User: The target is the arginine repressor from Lachnospiraceae.

Target sequence: MSEEKITLRKNPSRKECEKVIKKILMTEVLERGTNEHFKSASDFMSYFQSLYPASDSLTKQVQRAVKSLGMPKDDRGYFIINKTEEQLGQDKEIAFLMTKSHCELVPFENYETLFLKADGKYKDYLFQLLSESDTFADKVITMINSSNGIILFTNNKHQLEILINSLINR

Starting minibinder sequence: SNLSPADQNDLGLMREDRRKLARLARQIAAQMAKVDAAGGGAPESDQHYYRKLKIIEMLVSDLLQEAKGRFAARH

Computed backbone of the complex, before any changes:
Amino acid sequence: MSEEKITLRKNPSRKECEKVIKKILMTEVLERGTNEHFKSASDFMSYFQSLYPASDSLTKQVQRAVKSLGMPKDDRGYFIINKTEEQLGQDKEIAFLMTKSHCELVPFENYETLFLKADGKYKDYLFQLLSESDTFADKVITMINSSNGIILFTNNKHQLEILINSLINR
Amino acid sequence: SNLSPADQNDLGLMREDRRKLARLARQIAAQMAKVDAAGGGAPESDQHYYRKLKIIEMLVSDLLQEAKGRFAARH
């Protein structure tokens, strides 16, 4: 089927171009987590040309809108939206520490939890002892020290319950 | 109506743009439906095309709502 090109008669203002550019980028970031497509004004032109007739004045207006938005760019030159310079600095520091810590995202599906309620006076030391325990090492995947107890993650809730109860009831 | 010739021309352009946007929205929806009918086995290039169409559809929808709002406020 032959497609008729449908375009608006009136070119957009700079502010209208800014709105369109932000909409394109926000949609890309929402769906993909980050912008990996848009590095310059020219990358937006096919979207504008789907709406407006191609012209030098349209191209210049889009260029002015990109400049007016003043968006920072990442290390590969892609525009960043919805982050301040302070947020970018924070993200860079986090990324550095994630690399240094050899971070790895692992799925936590089907893990079971127990909450060990504990007196705040001794809870932090108990948490340390549990985290260093050979007895608990193969029964606890990980644990969280909370304000009024310790959350234990396990593959075998029943076996962990038996262990804990054996220690409490001695 | 007591509209000036300039105002009558502007209103006519607004109506034309609204009709154009409605037609464009239908064309985009038809193209997106074709890609959806191809199913989950679509090539990567078709996936990029679909995402671009989705963005353009959103832009057209926003412009159409703005045009409808301006027309309603005029009347």

All structures and binding changes here are computed predictions, not measurements. What happens with Asp17Tyr and Asp62Glu in the binder?

Expert: Predicted binding is about the same, so the starting sequence remains the working design. In the binder's first helix, Asp17 rests against target Leu8, whereas Tyr17 meets target Ser50 and hydrogen-bonds to its backbone. In the second helix, Glu62 preserves the salt bridge to target Lys23. The binder shifts, gaining some contacts and losing others.

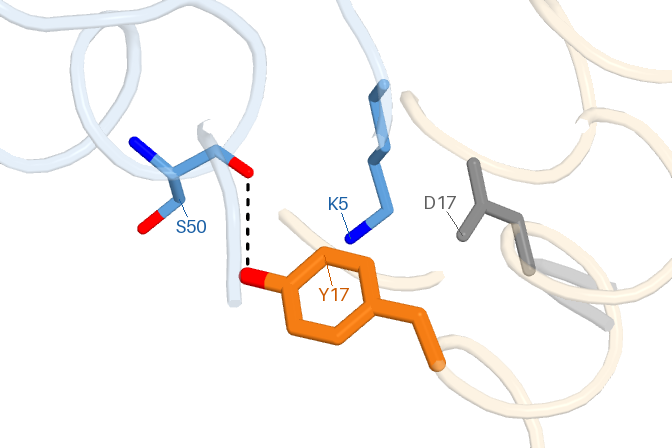
Asp17Tyr, with the old binder overlaid on the new pose, shows the old side chain in gray, the new in orange, and target Lys5 and Ser50 in blue. Only one of the repeated predictions is pictured each time, with dashes for its possible hydrogen bonds; the discussion ignores those that don't recur across predictions.

User: What about Asp17Phe with Ile56Lys?

Expert: Predicted binding is much stronger, and this mutant becomes the working design. Phe17 leaves target Leu8 and only grazes Leu51, while Lys56 lies against target Tyr47 and Ser50, as isoleucine does. The binder repositions, so its Asn9 hydrogen-bonds to the backbone of target Leu8 and its Glu44 pairs with target Arg32, although its Lys20 and Leu21 lose contacts. This mutant cannot separate the two replacements' contributions.

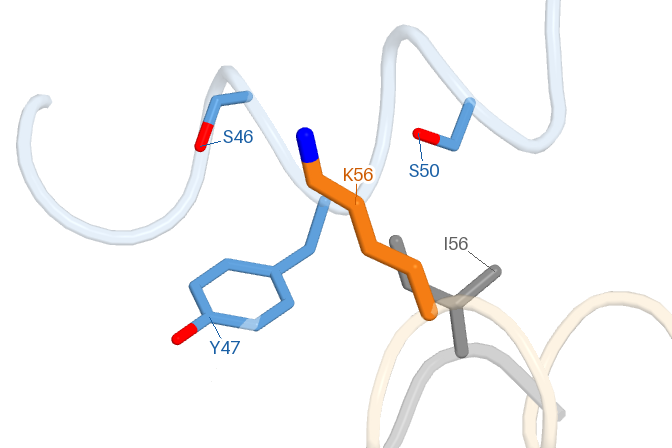
Ile56Lys is shown beside target Ser46, Tyr47 and Ser50.

User: How do Met58Trp and Leu59Asp fare together?

Expert: They bring a large predicted loss. In the working design, Met58 touches target Lys23, and Leu59 sits among target Val20, Lys23, Ile24, Tyr47 and Leu51. The mutant has no reliable placement. Burying a charge in that largely nonpolar patch is a plausible cause, but the bulky tryptophan may contribute.

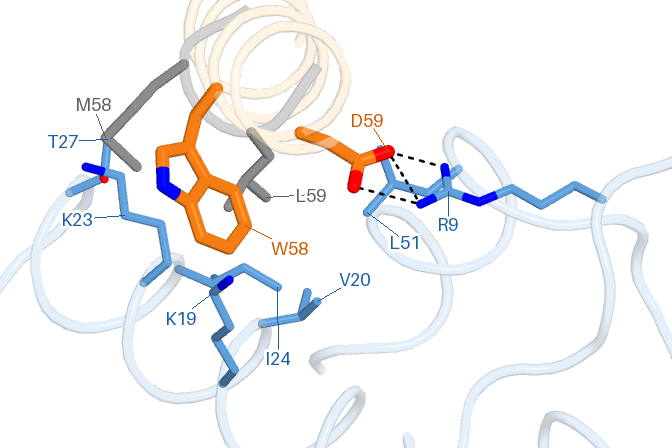
Met58Trp and Leu59Asp appear with target residues including Val20, Lys23, Ile24 and Leu51.

User: And Lys52Arg?

Expert: Predicted affinity decreases sharply. Both side chains hydrogen-bond to target Ser46 and lean on Tyr47, so the contacts do not explain the loss. Keeping the positive charge is apparently not enough, and Lys52 stays.

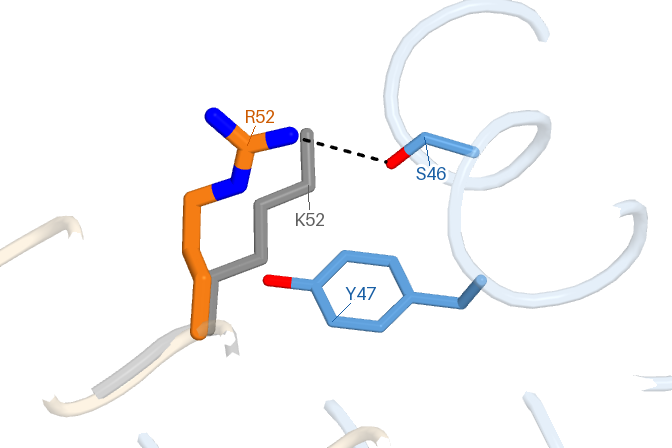
Lys52Arg is shown with target Ser46 and Tyr47.

User: What does Leu59Glu do?

Expert: This mutant is expected to be a much weaker binder. Leucine fills the target patch around Val20, Ile24, Tyr47 and Leu51, while the glutamate version cannot be placed with confidence. A carboxylate there would probably give up water without adequate compensation.

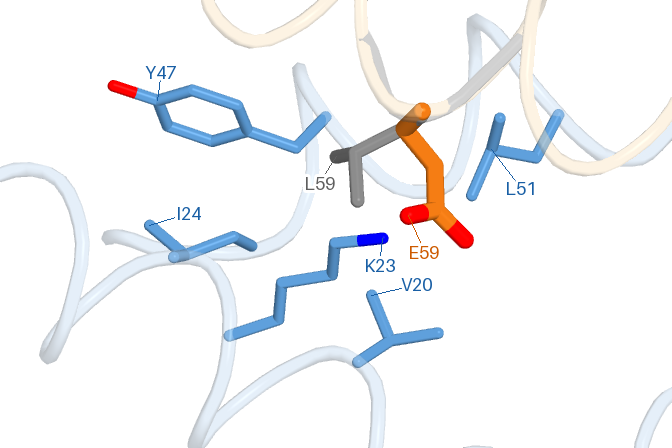
Leu59Glu is overlaid on the earlier pose, among target Val20, Lys23, Ile24, Tyr47 and Leu51.

User: What about Lys56Gly?

Expert: Predicted affinity is far lower. Glycine removes the side chain lying against target Tyr47 and Ser50, and no dependable binding arrangement emerges. Lost packing may be responsible, as may glycine's tendency to destabilize helices.

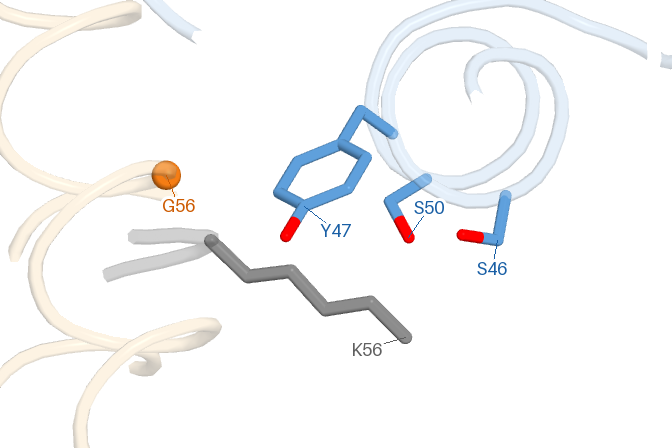
Lys56Gly appears beside target Ser46, Tyr47 and Ser50.

User: And Lys56Leu?

Expert: Predicted binding is weaker, so Lys56 stays. Leucine still touches target Tyr47 and Ser50, but the binder shifts. Its Met14 and Phe17 gain contacts, while its Asn9 loses the hydrogen bond to target Leu8 and its Glu16 loses a salt bridge to target Arg9. Lysine's long stem and polar tip may suit this partly polar surface better.

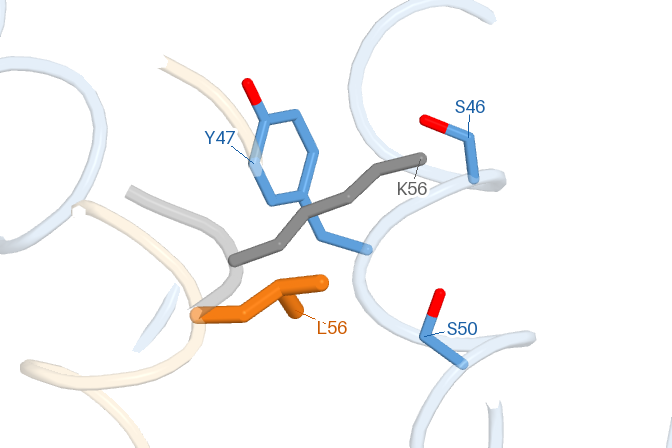
Lys56Leu is shown against target Ser46, Tyr47 and Ser50.

User: What comes of Glu44Asp?

Expert: Predicted affinity is essentially unchanged, and Glu44 is kept. The shorter aspartate loses the salt bridge to target Arg32 and finds no stable partner, suggesting that this pairing contributes little.

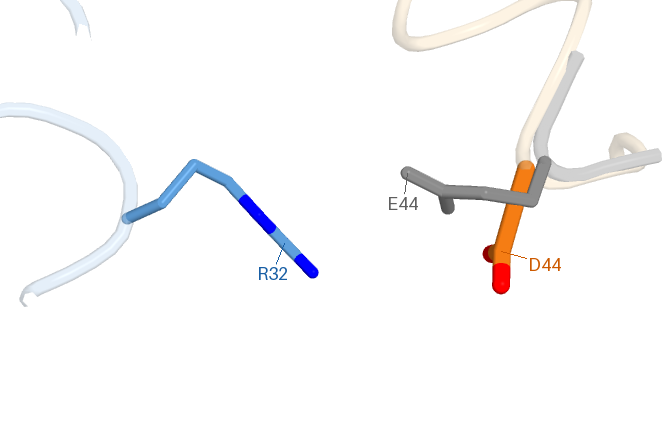
Glu44Asp appears with target Arg32.

User: How about Arg51Leu with Leu59Phe?

Expert: The pair gives a large predicted loss. Binder Arg51 forms a salt bridge with target Glu28 and lies against Arg32 despite their like charges, while binder Leu59 occupies the nonpolar patch. The mutant's placement is uncertain. Leucine cannot form that salt bridge, and phenylalanine may crowd the patch, so either could be responsible.

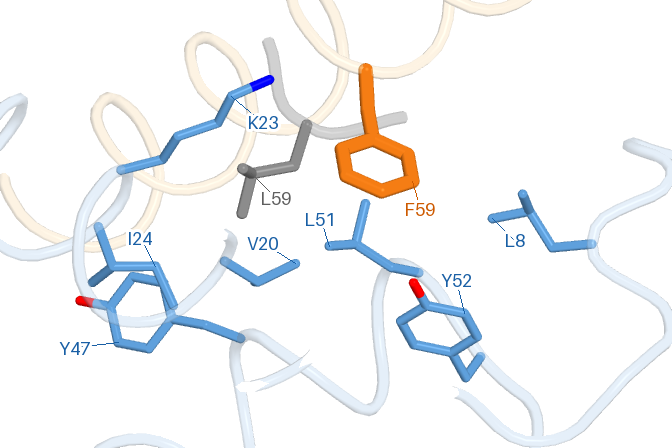
Leu59Phe is shown among target residues including Val20, Ile24, Tyr47 and Leu51.

User: What does His75Gln do?

Expert: Predicted binding holds level, and the replacement is not kept. Neither residue at the binder's tail makes lasting contact with the target. A new contact between binder Arg51 and target Glu31 brings no evident benefit.

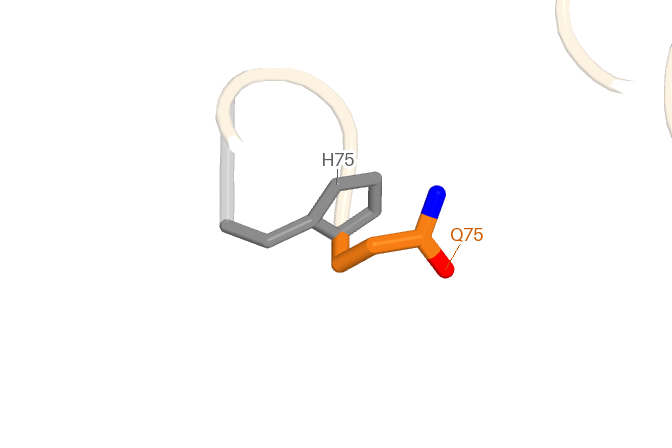
His75Gln is shown with no target residue near enough to draw.

User: And Leu63Met?

Expert: Predicted affinity increases, and Met63 joins the working design. Leucine touches target Leu51, whereas methionine reaches Tyr52. Its longer, flexible side chain may fit better against the aromatic ring. Binder Lys20 also gains a hydrogen bond to the backbone of target Ser50.

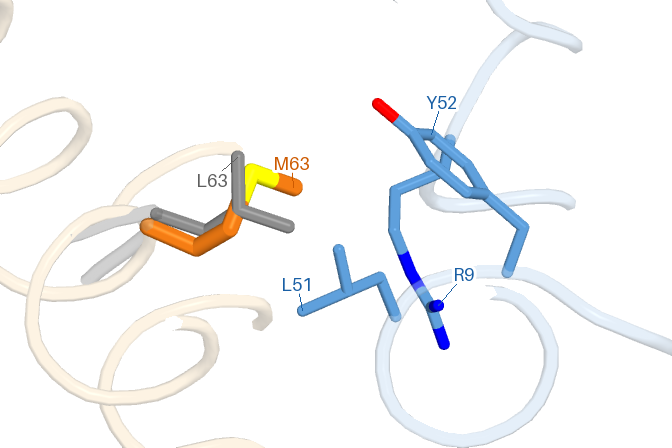
Leu63Met appears with target Arg9, Leu51 and Tyr52.

User: What about Phe17Asp with Arg74Phe?

Expert: Predicted binding is much weaker. Phe17 now lies against target Arg9, while Asp17 returns to target Leu8. The binder shifts, recovering several starting contacts but losing the hydrogen bonds from its Asn9 and Lys20 to target Leu8 and Ser50. Binder position 74 has no stable contact either way, so position 17 is the likelier cause, though it is not isolated.

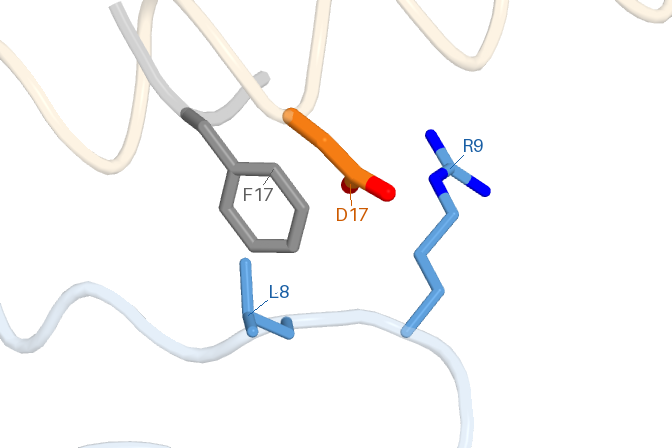
Phe17Asp is shown near target Leu8 and Arg9, with the old binder overlaid on the new pose.

User: How does Leu13Gln fare?

Expert: Predicted affinity decreases greatly. Binder Leu13 nestles against Leu8 and Arg9 in a target loop, whereas glutamine only brushes target Ile6 and Thr7. The binder moves, and its Asn9 and Glu16 lose their links to that loop, despite new contacts along the second helix. A nonpolar side chain here probably helps hold the first helix in place.

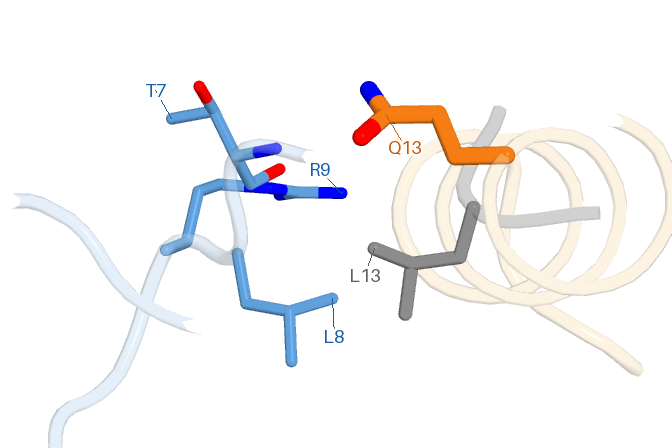
Leu13Gln appears beside target Thr7, Leu8 and Arg9.

User: What happens with Lys52Trp?

Expert: A much weaker binder is expected. Tryptophan keeps the contacts with target Ser46 and Tyr47, but binder Lys56 loses its packing against target Ser46 and Ser50, as does binder Asn9 against target Leu8. Since arginine also fares poorly, this position may not accommodate an end group broader than lysine's.

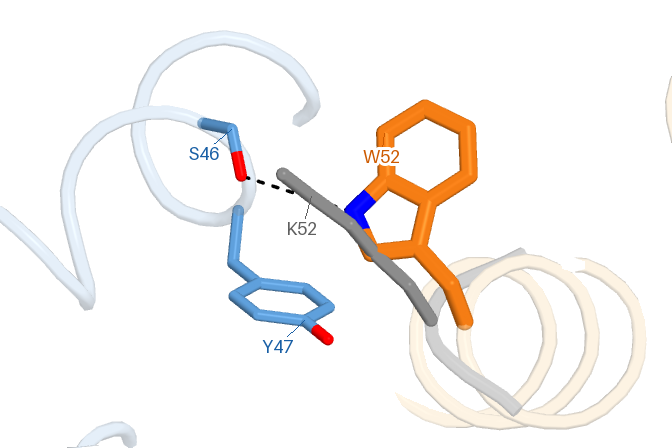
Lys52Trp is shown with target Ser46 and Tyr47.

User: And Leu59Trp?

Expert: Predicted affinity is far lower. Leucine's fit among target Val20, Ile24, Tyr47 and Leu51 gives way to an uncertain placement. Tryptophan is hydrophobic but much larger, so the patch seems to select for size as well as nonpolar character.

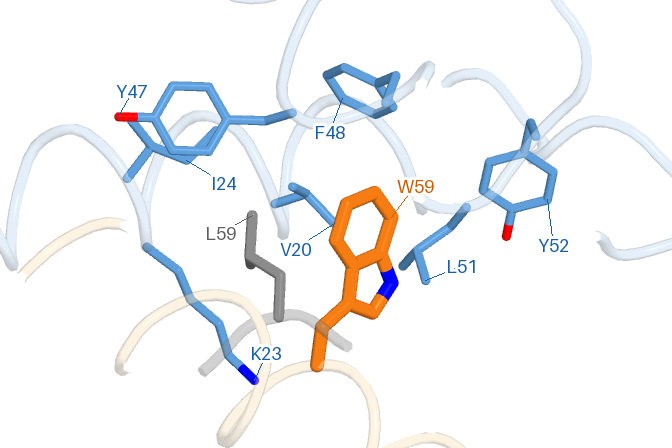
Leu59Trp appears among target residues including Val20, Ile24, Tyr47 and Leu51.

User: What does Asn9Tyr do?

Expert: Predicted binding is about the same, so Asn9 stays. Tyrosine trades the packing and backbone hydrogen bond at target Leu8 for packing against Ile6, while binder Phe17 and Met63 pick up target Leu51. These changes may offset one another.

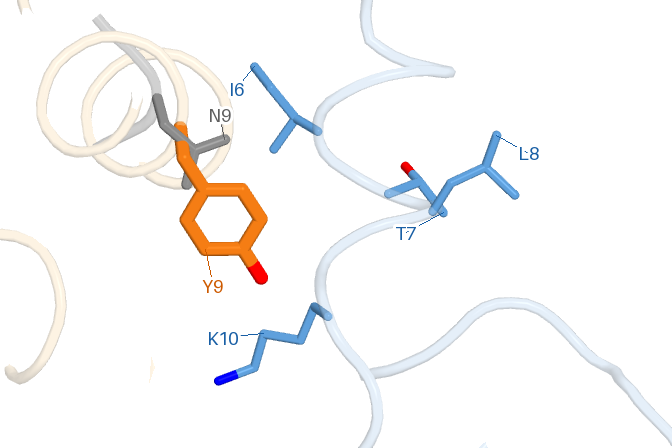
Asn9Tyr is shown with target Ile6, Thr7, Leu8 and Lys10.

User: How about His48Phe?

Expert: This is a predicted gain, and Phe48 enters the working design. Histidine touches target His37, and phenylalanine keeps that contact while adding Glu28. Binder Ile55 also comes against target Glu28. The slightly larger, nonpolar ring probably covers this surface more fully.

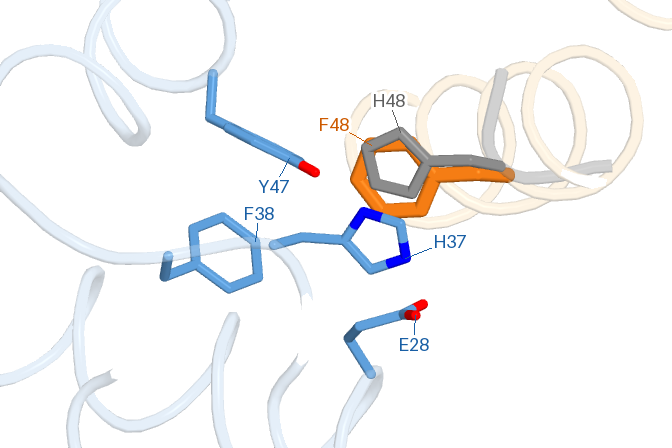
His48Phe appears with target Glu28, His37, Phe38 and Tyr47.

User: And Val35Ile?

Expert: Predicted affinity hardly changes, and Val35 is kept. Neither side chain at this first-helix position makes stable contact with the target.

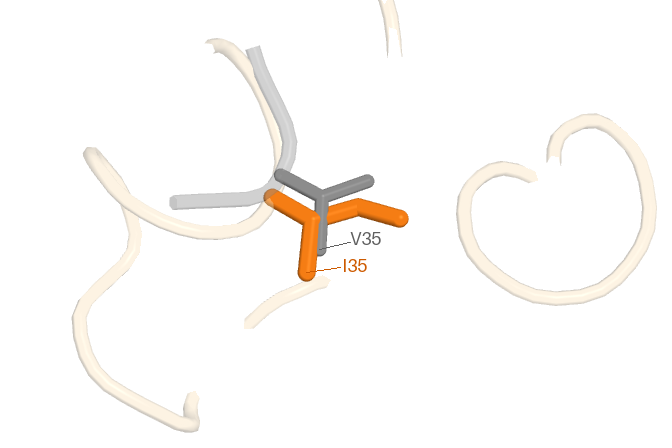
Val35Ile is shown with no target residue close enough to draw.

User: Which design is best overall, and what does this target want from a binder?

Expert: The best carries Asp17Phe, His48Phe, Ile56Lys and Leu63Met. Its interface is confidently modelled, and its predicted binding is much stronger than the starting design's.

Final sequence: SNLSPADQNDLGLMREFRRKLARLARQIAAQMAKVDAAGGGAPESDQFYYRKLKIKEMLVSDMLQEAKGRFAARH

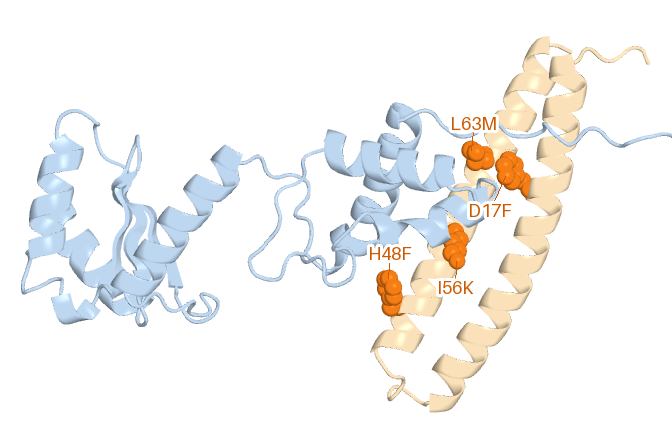
The whole complex shows the target in pale blue, the binder in pale orange, and side chains that differ from the start as orange spheres.

The predictions favor an interface centered on the binder's second helix. Leu59 fills the target's nonpolar patch around Val20, Ile24, Tyr47 and Leu51, with binder Ile55 alongside. Lysines at binder positions 52 and 56 suit target Ser46, Tyr47 and Ser50. On either side, the preferred residues are phenylalanine at 48, against target Glu28 and His37, and methionine at 63, against target Leu51 and Tyr52. Binder Arg51 and Asp62 form salt bridges to target Glu28 and Lys23, though neither is tested alone.

On the first helix, the predictions favor leucine at 13 against the target loop around Arg9. Phenylalanine at 17 may help, but it never changes alone and has no stable contact in the final complex. Binder positions 9, 35, 44 and 75 tolerate the replacements tried.

The predictions argue against an acidic or bulky aromatic residue at 59, arginine or tryptophan at 52, glycine or leucine at 56, and glutamine at 13.